# Mutating an antibody against the cytosolic phospholipase A2 delta C2 domain

The target is the C2 domain of mouse cytosolic phospholipase A2 delta.

Target sequence: SPERLHGHPYQEEASVFCRLTVKILEARSLPRADLLSQADPYVTVQLPTASGMKFKTQTVTNSSHPVWNETFSFLIQSQVKNILELTIYDEDVITKDDICFKVSYDVSEILPGQLLQKTF

Starting antibody Fv, with VH and VL each numbered sequentially: VH: QVQLVQSGAEVKKPGASVKVSCKASGYTFTLRNMHWVRQAPGQGLEWIGYILLLSDVPYYNQKFKNRVTMTRDTSTSTAYMELSRLRSEDTAVYYCARERIMKKQDVTVLGIWGQGTTLTVSS VL: DIQMTQSPSSLSASVGDRVTITCKASQSLSLQGVNFLNWYQQKPGKAPKLLIYAASSLQSGVPSRFSGSGSGTDFTLTISPVQAEDFATYYCQQNYDVTRTFGAGTKLELK

Folding the sequences together gives this model.
């Protein structure tokens, strides 16, 4: 039957997609890997309600103040709670949990057209 | 070593509730998200939902939306799934599964699974 | 929700055979060159085990006789040659959107 085109009829009239653009600028005062060296940090950017994709910045070697200035884009749905997850990794630790820092931010509070800069 | 250890088998009557636990060890609990999946006898895998452990934000399969609650306790590194208003068709093995991030393709998978918790719902 | 159609539901094979299992999604699972489709193996009484991620990438420790192919909506798991330990049920799963839908499974049985 043509009238059964979707498995979720309640969502047809409420679905709105927006483009979220995220620019990862920098970090400061990252924890040291040990007393003699600094981390080789990169940032992963995930928005689980948008996709299973995990974006990744370039690695900045041996820095406690990495600067990335990298931009990522997501297509998000307005009817779900969209949580942006940012994780800083130390690339030097490949065989175990190498997360230095992780934060989350609820992007559903951002209005269309709004430019927002956050520090964590 | 990363492990997920689930609570023991449960026998419940229709209309009751069950709360299954999944205790994580070997990693920092809130840094990886947790999924719940079930499998009725002789049937395939059915995704129930997942919870973002850092933010404590769950997402549920629509089929279960009004009957399932996913929570976590960071002090004990334990995730929970509660299913209410049980029916006989809820008889299944319930698994917790931790996300793993595959660096080569930058995708996530269900890479670490608990041993399963058998729930029997009968009168 | 994205529907995952897996076929066949079961098949019989002998050790040494080449088998193929297909999985079709109701919409493209491709984003920026990445296919959000994983394959799992499950033996009776055990939890599922990851075999293939991102359609074609082999998980560490999985024998090279397993391979995945396909893109967009159509995906294939191939086992060649089938070994005795490969008799199990195989599931595809999409992780493209918030709902992480599994296919219904394909049981591979000894002929």
């Amino acid at each position: 039957s043509p009238e059964r085109l979707h498995g979720h009829p309640y969502q047809e009239e409420a679905s709105v997609f927006c483009r979220l653009t995220v620019k990862i600028l920098e970090a400061r005062s990252l924890p040291r890997a040990d007393l003699l060296s600094q981390a080789d940090p990169y940032v992963t950017v995930q928005l689980p309600t948008a996709s299973g994709m995990k974006f990744k910045t370039q690695t900045v070697t041996n820095s406690s103040h990495p600067v990335w200035n990298e931009t990522f884009s997501f297509l998000i749905q307005s009817q779900v709670k969209n949580i942006l997850e940012l994780t800083i990794y130390d690339e030097d630790v490949i065989t175990k949990d190498d997360i230095c820092f992780k934060v989350s931010y609820d992007v559903s509070e951002i209005l269309p057209g709004q430019l927002l800069q956050k520090t964590f | 070593q990363v492990q997920l250890v689930q609570s023991g088998a449960e026998v419940k009557k229709p209309g009751a509730s069950v709360k299954v636990s999944c205790k994580a060890s070997g990693y920092t609990f809130t840094l990886r998200n947790m999924h719940w999946v079930r499998q009725a006898p002789g049937q395939g895998l059915e995704w129930i939902g997942y919870i973002l452990l850092l933010s404590d934000v769950p997402y549920y399969n629509q089929k279960f939306k009004n009957r399932v609650t996913m929570t976590r306790d960071t002090s004990t590194s334990t995730a929970y799934m509660e299913l209410s208003r049980l029916r006989s068709e809820d008889t299944a093995v319930y698994y917790c599964a931790r996300e793993r991030i595959m660096k080569k393709q930058d995708v996530t998978v269900l890479g670490i699974w608990g041993q399963g918790t058998t729930l029997t719902v009968s009168s | 929700d994205i529907q995952m159609t897996q076929s066949p539901s079961s098949l019989s094979a002998s050790v040494g055979d080449r088998v193929t299992i297909t999985c079709k999604a109701s919409q493209s699972l491709s984003l920026q060159g990445v296919n959000f489709l994983n394959w799992y193996q499950q033996k009776p009484g055990k939890a599922p085990k990851l075999l293939i991620y991102a359609a074609s990438s082999l998980q560490s420790g999985v024998p090279s006789r397993f391979s995945g192919s396909g893109s967009g909506t159509d995906f294939t798991l191939t086992i060649s040659p089938v070994q005795a330990e490969d008799f199990a049920t195989y599931y595809c799963q999409q992780n493209y959107d918030v709902t992480r839908t599994f296919g219904a499974g394909t049981k591979l049985e000894l002929k």

All structures and binding effects described here are computed predictions, not measurements.

## 1. VL R100L

Q: VL R100, in CDR-L3, only grazes target P48. Is this binder improved by R100L?

A: It appears not; predicted binding is far worse, and the starting design remains the running best. The mutant cannot be placed reliably on the target, and so faint a contact does not explain the drop.

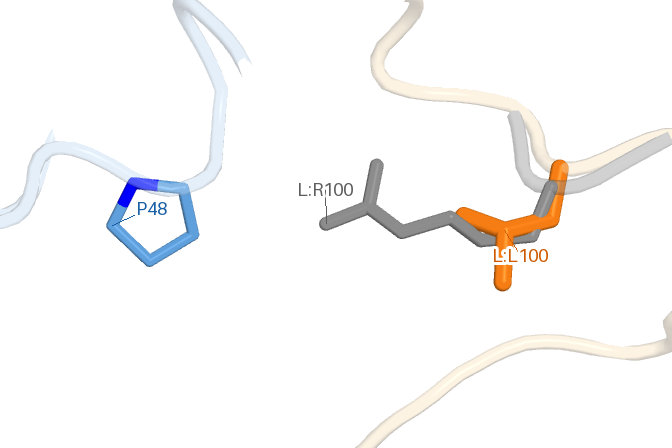
VL R100L overlaid on the earlier design's pose, with the old side chain in gray, the new one in orange and target P48 in blue. Here and below, any dashes link polar atoms that lie close in one sampled model; the text follows the consensus of the predictions, so the two can differ.

## 2. VH R32H

Q: VH R32, in CDR-H1, lightly touches target Y89, D97, I99 and K102. How does R32H affect recognition?

A: Predicted recognition suffers badly, with no dependable bound structure. Histidine is shorter and mostly neutral, so this design may miss arginine's positive charge near target D97.

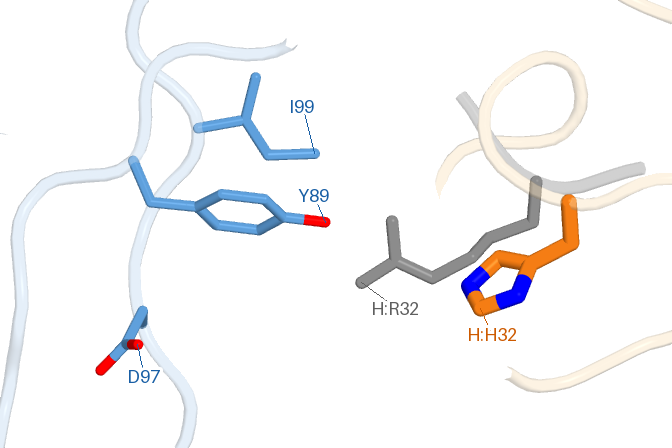
VH R32H with target Y89, D97 and I99.

## 3. VH S55P

Q: VH S55, in CDR-H2, brushes target I83 and S104. Is the S55P mutant expected to keep, gain or lose binding?

A: It is likely to lose a great deal. No convincing complex emerges, perhaps because proline restricts the backbone and removes its amide hydrogen, distorting the loop.

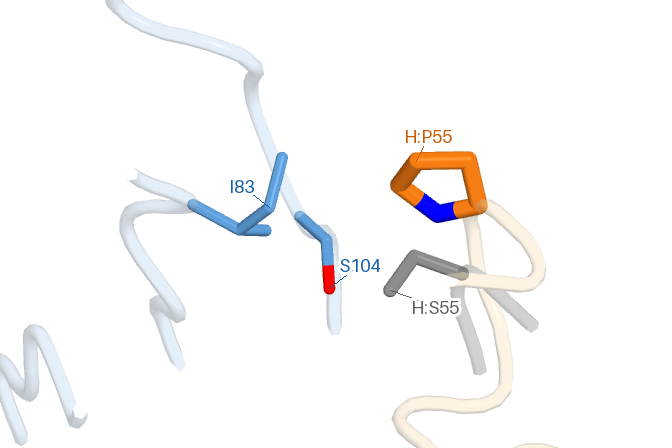
VH S55P with target I83 and S104.

## 4. VH R32H and VH D106N

Q: VH R32 lies at the edge of the target patch around D97, while VH D106, in CDR-H3, rests against target K54 and shares a backbone hydrogen bond with it. Is binding worse or better with R32H and D106N together?

A: Much worse in the prediction, which leaves the binder's placement uncertain. R32H alone already causes a large drop, so the effect of D106N cannot be separated out.

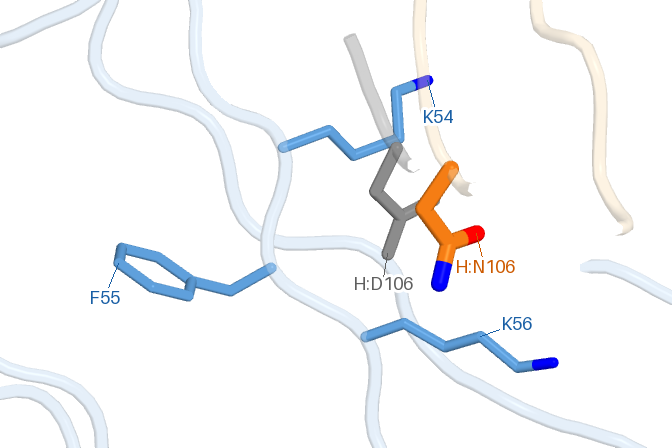
VH D106N with target K54, F55 and K56.

## 5. VL R100M

Q: VL R100 makes only glancing contact with target P48. Is the binder improved by R100M?

A: It appears not; modelled binding worsens sharply, with no trustworthy pose. Neither leucine nor the more flexible methionine replaces arginine, suggesting that its charge or hydrogen bonding matters, possibly within the antibody itself.

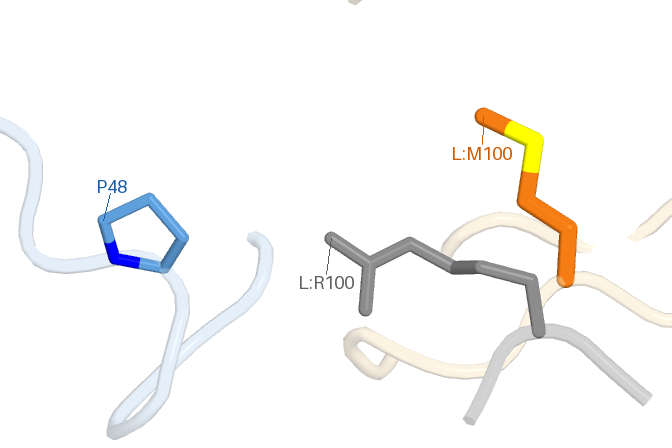
VL R100M with target P48.

## 6. VH Y59Q and VL L31Y

Q: VH Y59, in CDR-H2, lies against target T49 and K81 and hydrogen-bonds to the K81 backbone. VL L31, in CDR-L1, leans on target M53. What do Y59Q and L31Y do to recognition?

A: Recognition is predicted to suffer greatly, and the new contacts cannot be read with confidence. Losing a ring in VH, crowding VL with a new one, or both could be responsible.

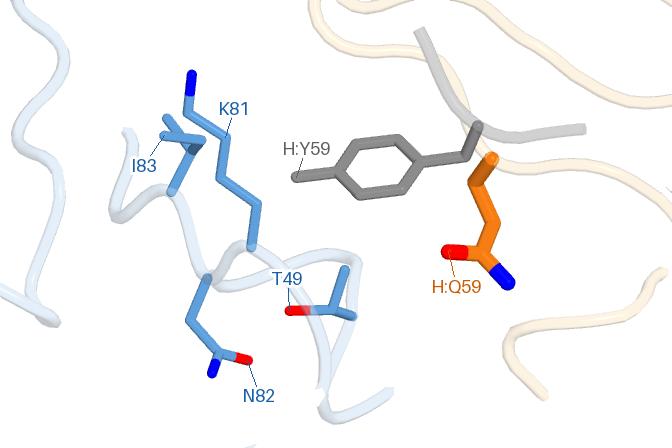
VH Y59Q with target T49, K81, N82 and I83.

## 7. VH L52I

Q: VH L52, in CDR-H2, nestles against target P48 and I83. Should we expect L52I to keep, gain or lose binding?

A: A large loss is expected, so the starting design is still the running best. There is no reliable complex to inspect. Isoleucine is just as large but branches closer to the backbone, which suggests that shape matters here.

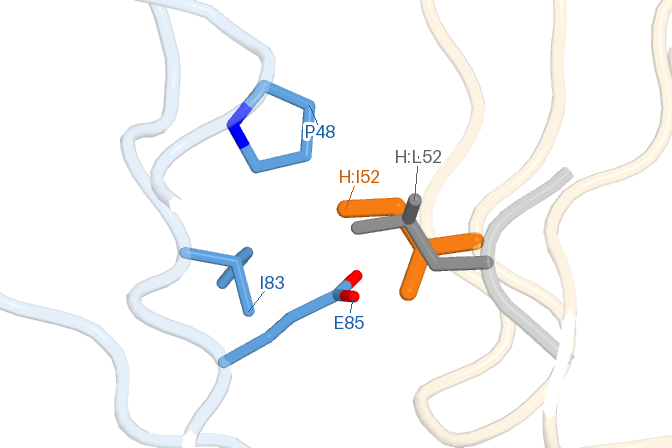
VH L52I with target P48, I83 and E85.

## 8. VL F36L

Q: VL F36, in CDR-L1, presses on target G52 and M53. Is binding worse or better with F36L?

A: Far better, by prediction, and this mutant becomes the running best. Leucine keeps the contact with target M53 but leaves G52. Elsewhere, hydrogen bonds appear from VH R32 to target Y89, from VH Y50 to the target P48 backbone, and between the backbones of VH T108 and target G52. The smaller side chain may let this target loop settle against VH.

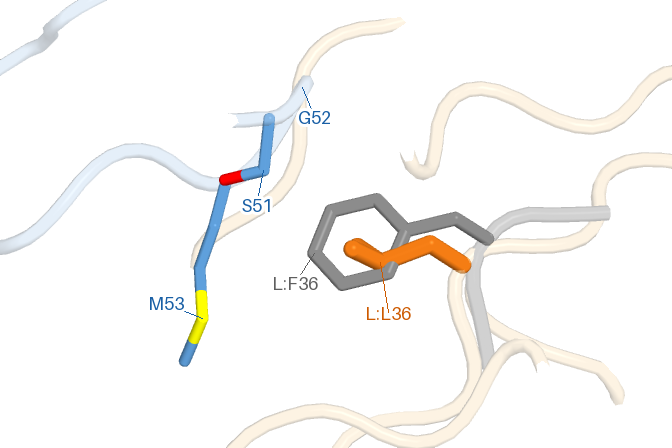
VL F36L with target S51, G52 and M53.

## 9. VH Y59P

Q: VH Y59 sits against target T49 and K81, with a hydrogen bond to the latter's backbone. Is the running best improved by Y59P?

A: It appears not; computed binding falls steeply, and no clear binding mode remains. Proline probably cannot cover the surface that tyrosine does, and it may also disturb the local backbone.

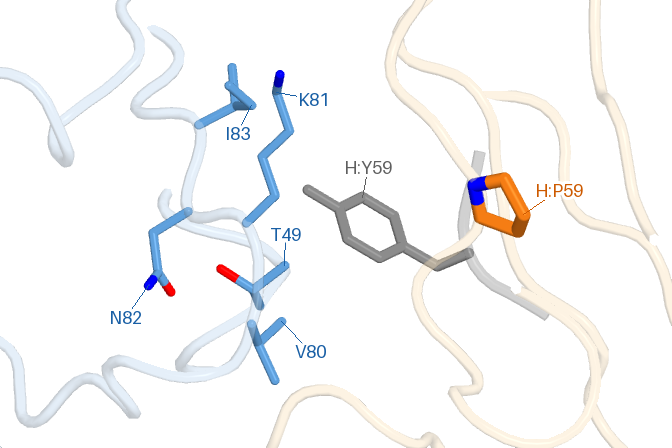
VH Y59P with target T49, V80, K81, N82 and I83.

## 10. VH L31F and VH I101Y

Q: VH L31, in CDR-H1, contacts target I99 and K102, and its backbone hydrogen-bonds to K102. VH I101, in CDR-H3, touches target K54. How does recognition respond to L31F and I101Y?

A: Predicted recognition improves, and both mutations join VL F36L in the running best. VH F31 keeps leucine's contacts, while VH Y101 reaches target T44 and Y89 as well as K54. Nearby, VH K103 gains packing against target Y42 and K56 and a salt bridge with E91. Tyrosine's broader coverage of the target's strands is a plausible reason, though neither mutation is tested alone.

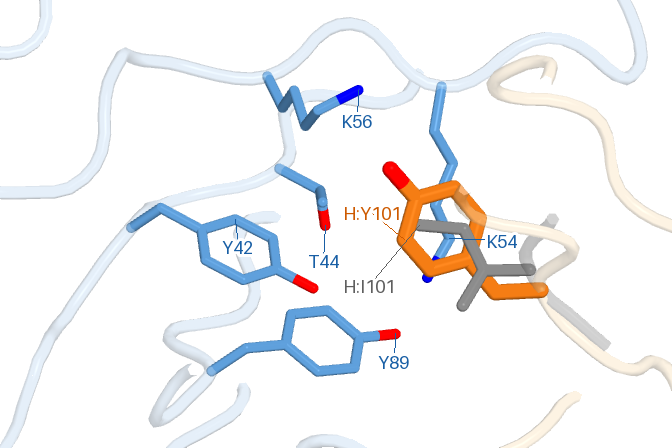
VH I101Y with target Y42, T44, K54, K56 and Y89.

## 11. VH S55A

Q: VH S55 is just within reach of target I83 and S104. Is S55A expected to keep, gain or lose binding?

A: It is likely to keep it at about the same level, and the running best stands. Alanine makes the same faint contacts. The hydroxyl therefore looks dispensable, which fits the idea that proline's problem lies in the backbone.

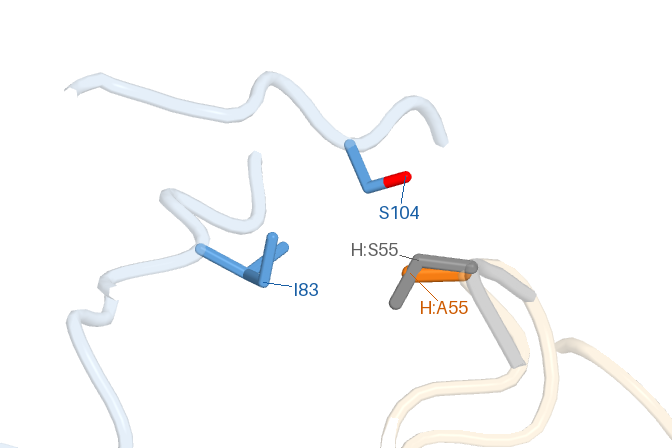
VH S55A with target I83 and S104.

## 12. VH D106L

Q: In the running best, VH D106 pairs its backbone with that of target K54 and lies against target K56, forming a salt bridge. Is binding worse or better with D106L?

A: Better, according to the prediction, and D106L is carried forward. Leucine gives up the salt bridge but keeps the backbone bond and packs against target M53, F55 and K56. Covering this largely hydrophobic patch seems to be worth more than the charge pair.

Other contacts shift too. VH F31, R32 and L52 gain packing against target F101, I99 and E85, respectively. VH Y50 loses its hydrogen bond to target P48, and VH Y59 and K103 stop packing against target K81 and K56, respectively.

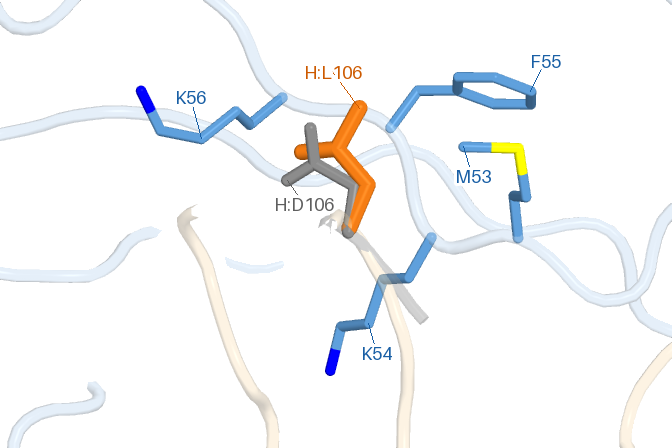
VH D106L with target M53, K54, F55 and K56.

## 13. VH Y27H

Q: VH Y27, in CDR-H1, skims target D97. Does Y27H improve the binder?

A: It appears not; predicted binding hardly changes, and the mutation is not kept. Histidine has no lasting contact with the target, and VH K103 slips away from target Y42 and E91. Position 27 is probably too peripheral to matter much.

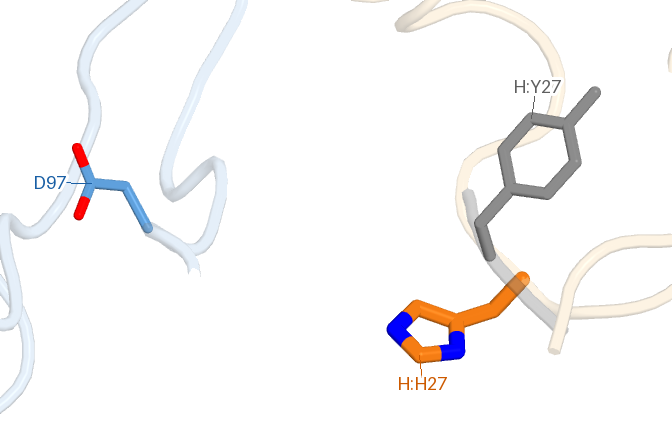
VH Y27H with target D97.

## 14. VH Q105Y

Q: VH Q105, in CDR-H3, has only marginal contact with target M53. What is the effect of Q105Y on recognition?

A: Modelled recognition looks essentially the same, so the running best is unchanged. Tyrosine likewise scarcely reaches target M53. VH Y101 gains a hydrogen bond to target Y42 but loses one to the K54 backbone, and VH L106 adds packing against K54. Meanwhile, VH F31 and Y50 lose their packing against target F101 and P48, respectively. These shifts may simply cancel out.

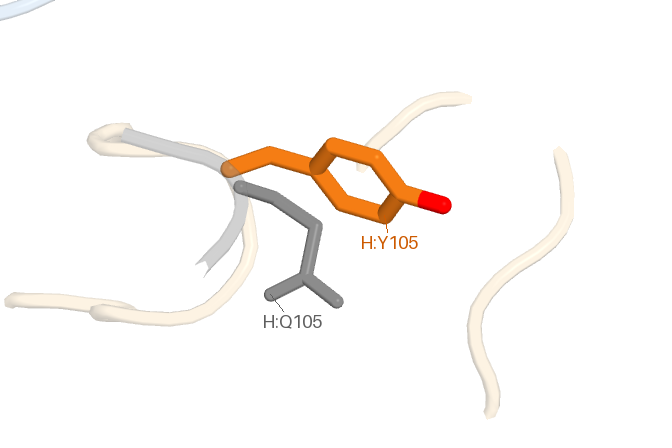
A close-up of VH Q105Y, with no target residue near enough to be drawn.

## 15. VH R32H and VH T108E

Q: VH R32 now forms salt bridges with target D97 and D98 and rests on I99. VH T108, in CDR-H3, contacts target K54. Is a mutant with R32H and T108E expected to keep, gain or lose binding?

A: It is likely to keep it, with no clear gain, so neither mutation is retained. VH H32 loses the salt bridges and only grazes target I99 and K102. VH E108 stays against target K54, adding a salt bridge to it and a backbone hydrogen bond with target G52, while other contacts come and go.

The new charge pair may offset the lost ones, or the running best may tolerate R32H better than the starting design does. This double mutant cannot distinguish the two explanations.

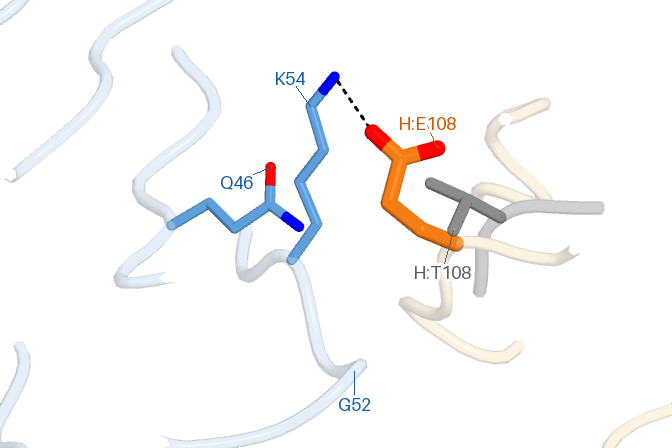
VH T108E with target Q46, G52 and K54.

## 16. VH Y59F

Q: VH Y59 rests on target T49 and hydrogen-bonds to the target K81 backbone. Is binding worse or better with Y59F?

A: Neither; predicted binding is about unchanged, and tyrosine stays. Phenylalanine keeps the T49 contact without the hydrogen bond, and VH Y50 loses its packing against target P48. Given the large drops with proline and with the double mutant containing glutamine, the ring seems more important than the hydroxyl.

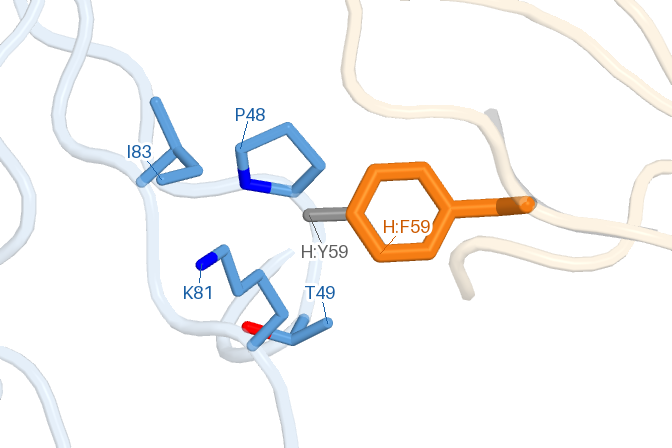
VH Y59F with target P48, T49, K81 and I83.

## What this target wants from a binder

The best design overall carries VL F36L with VH L31F, I101Y and D106L. It is predicted to bind far better than the starting design, and its interface is modelled with confidence.

Final sequence: VH: QVQLVQSGAEVKKPGASVKVSCKASGYTFTFRNMHWVRQAPGQGLEWIGYILLLSDVPYYNQKFKNRVTMTRDTSTSTAYMELSRLRSEDTAVYYCARERYMKKQLVTVLGIWGQGTTLTVSS VL: DIQMTQSPSSLSASVGDRVTITCKASQSLSLQGVNLLNWYQQKPGKAPKLLIYAASSLQSGVPSRFSGSGSGTDFTLTISPVQAEDFATYYCQQNYDVTRTFGAGTKLELK

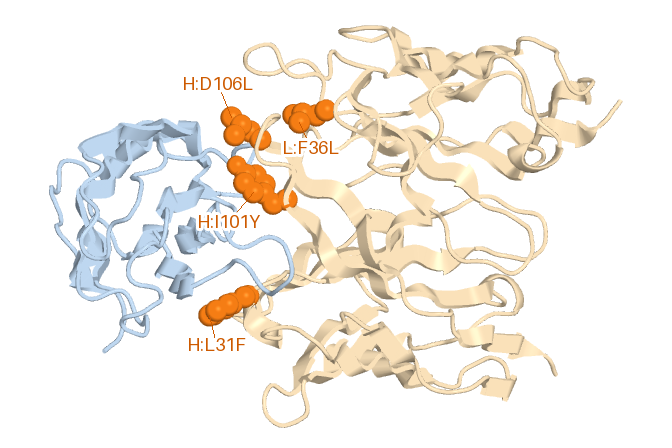
The whole final complex, with the target in pale blue, the binder in pale orange and side chains that differ from the start as orange spheres.

The predictions favor aliphatic side chains around the target loop containing M53 and F55. Leucine does better than phenylalanine at VL 36 and better than aspartate at VH 106, with VL L31 and V34 also surrounding M53. Backbone hydrogen bonds from VH L106 to target K54 and from VL Y96 to target G52 hold the same loop.

On the target's strands, they favor the aromatic combination of VH F31, against I99, F101 and K102, and VH Y101, against Y42, T44 and Y89. In CDR-H2, they favor leucine at VH 52, against target P48 and I83, and either tyrosine or phenylalanine at VH 59, over target T49. Arginine at VH 32 complements target D97 and D98, although histidine is tolerated alongside VH T108E in the improved design.

The predictions argue against proline at VH 55 or 59, isoleucine at VH 52, the pairing of VH Y59Q with VL L31Y, and hydrophobic replacements for VL R100. Light contact is no guarantee that a position is free to change: VH 27 and 105 accept the mutations tried, but VL 100 appears to need its arginine.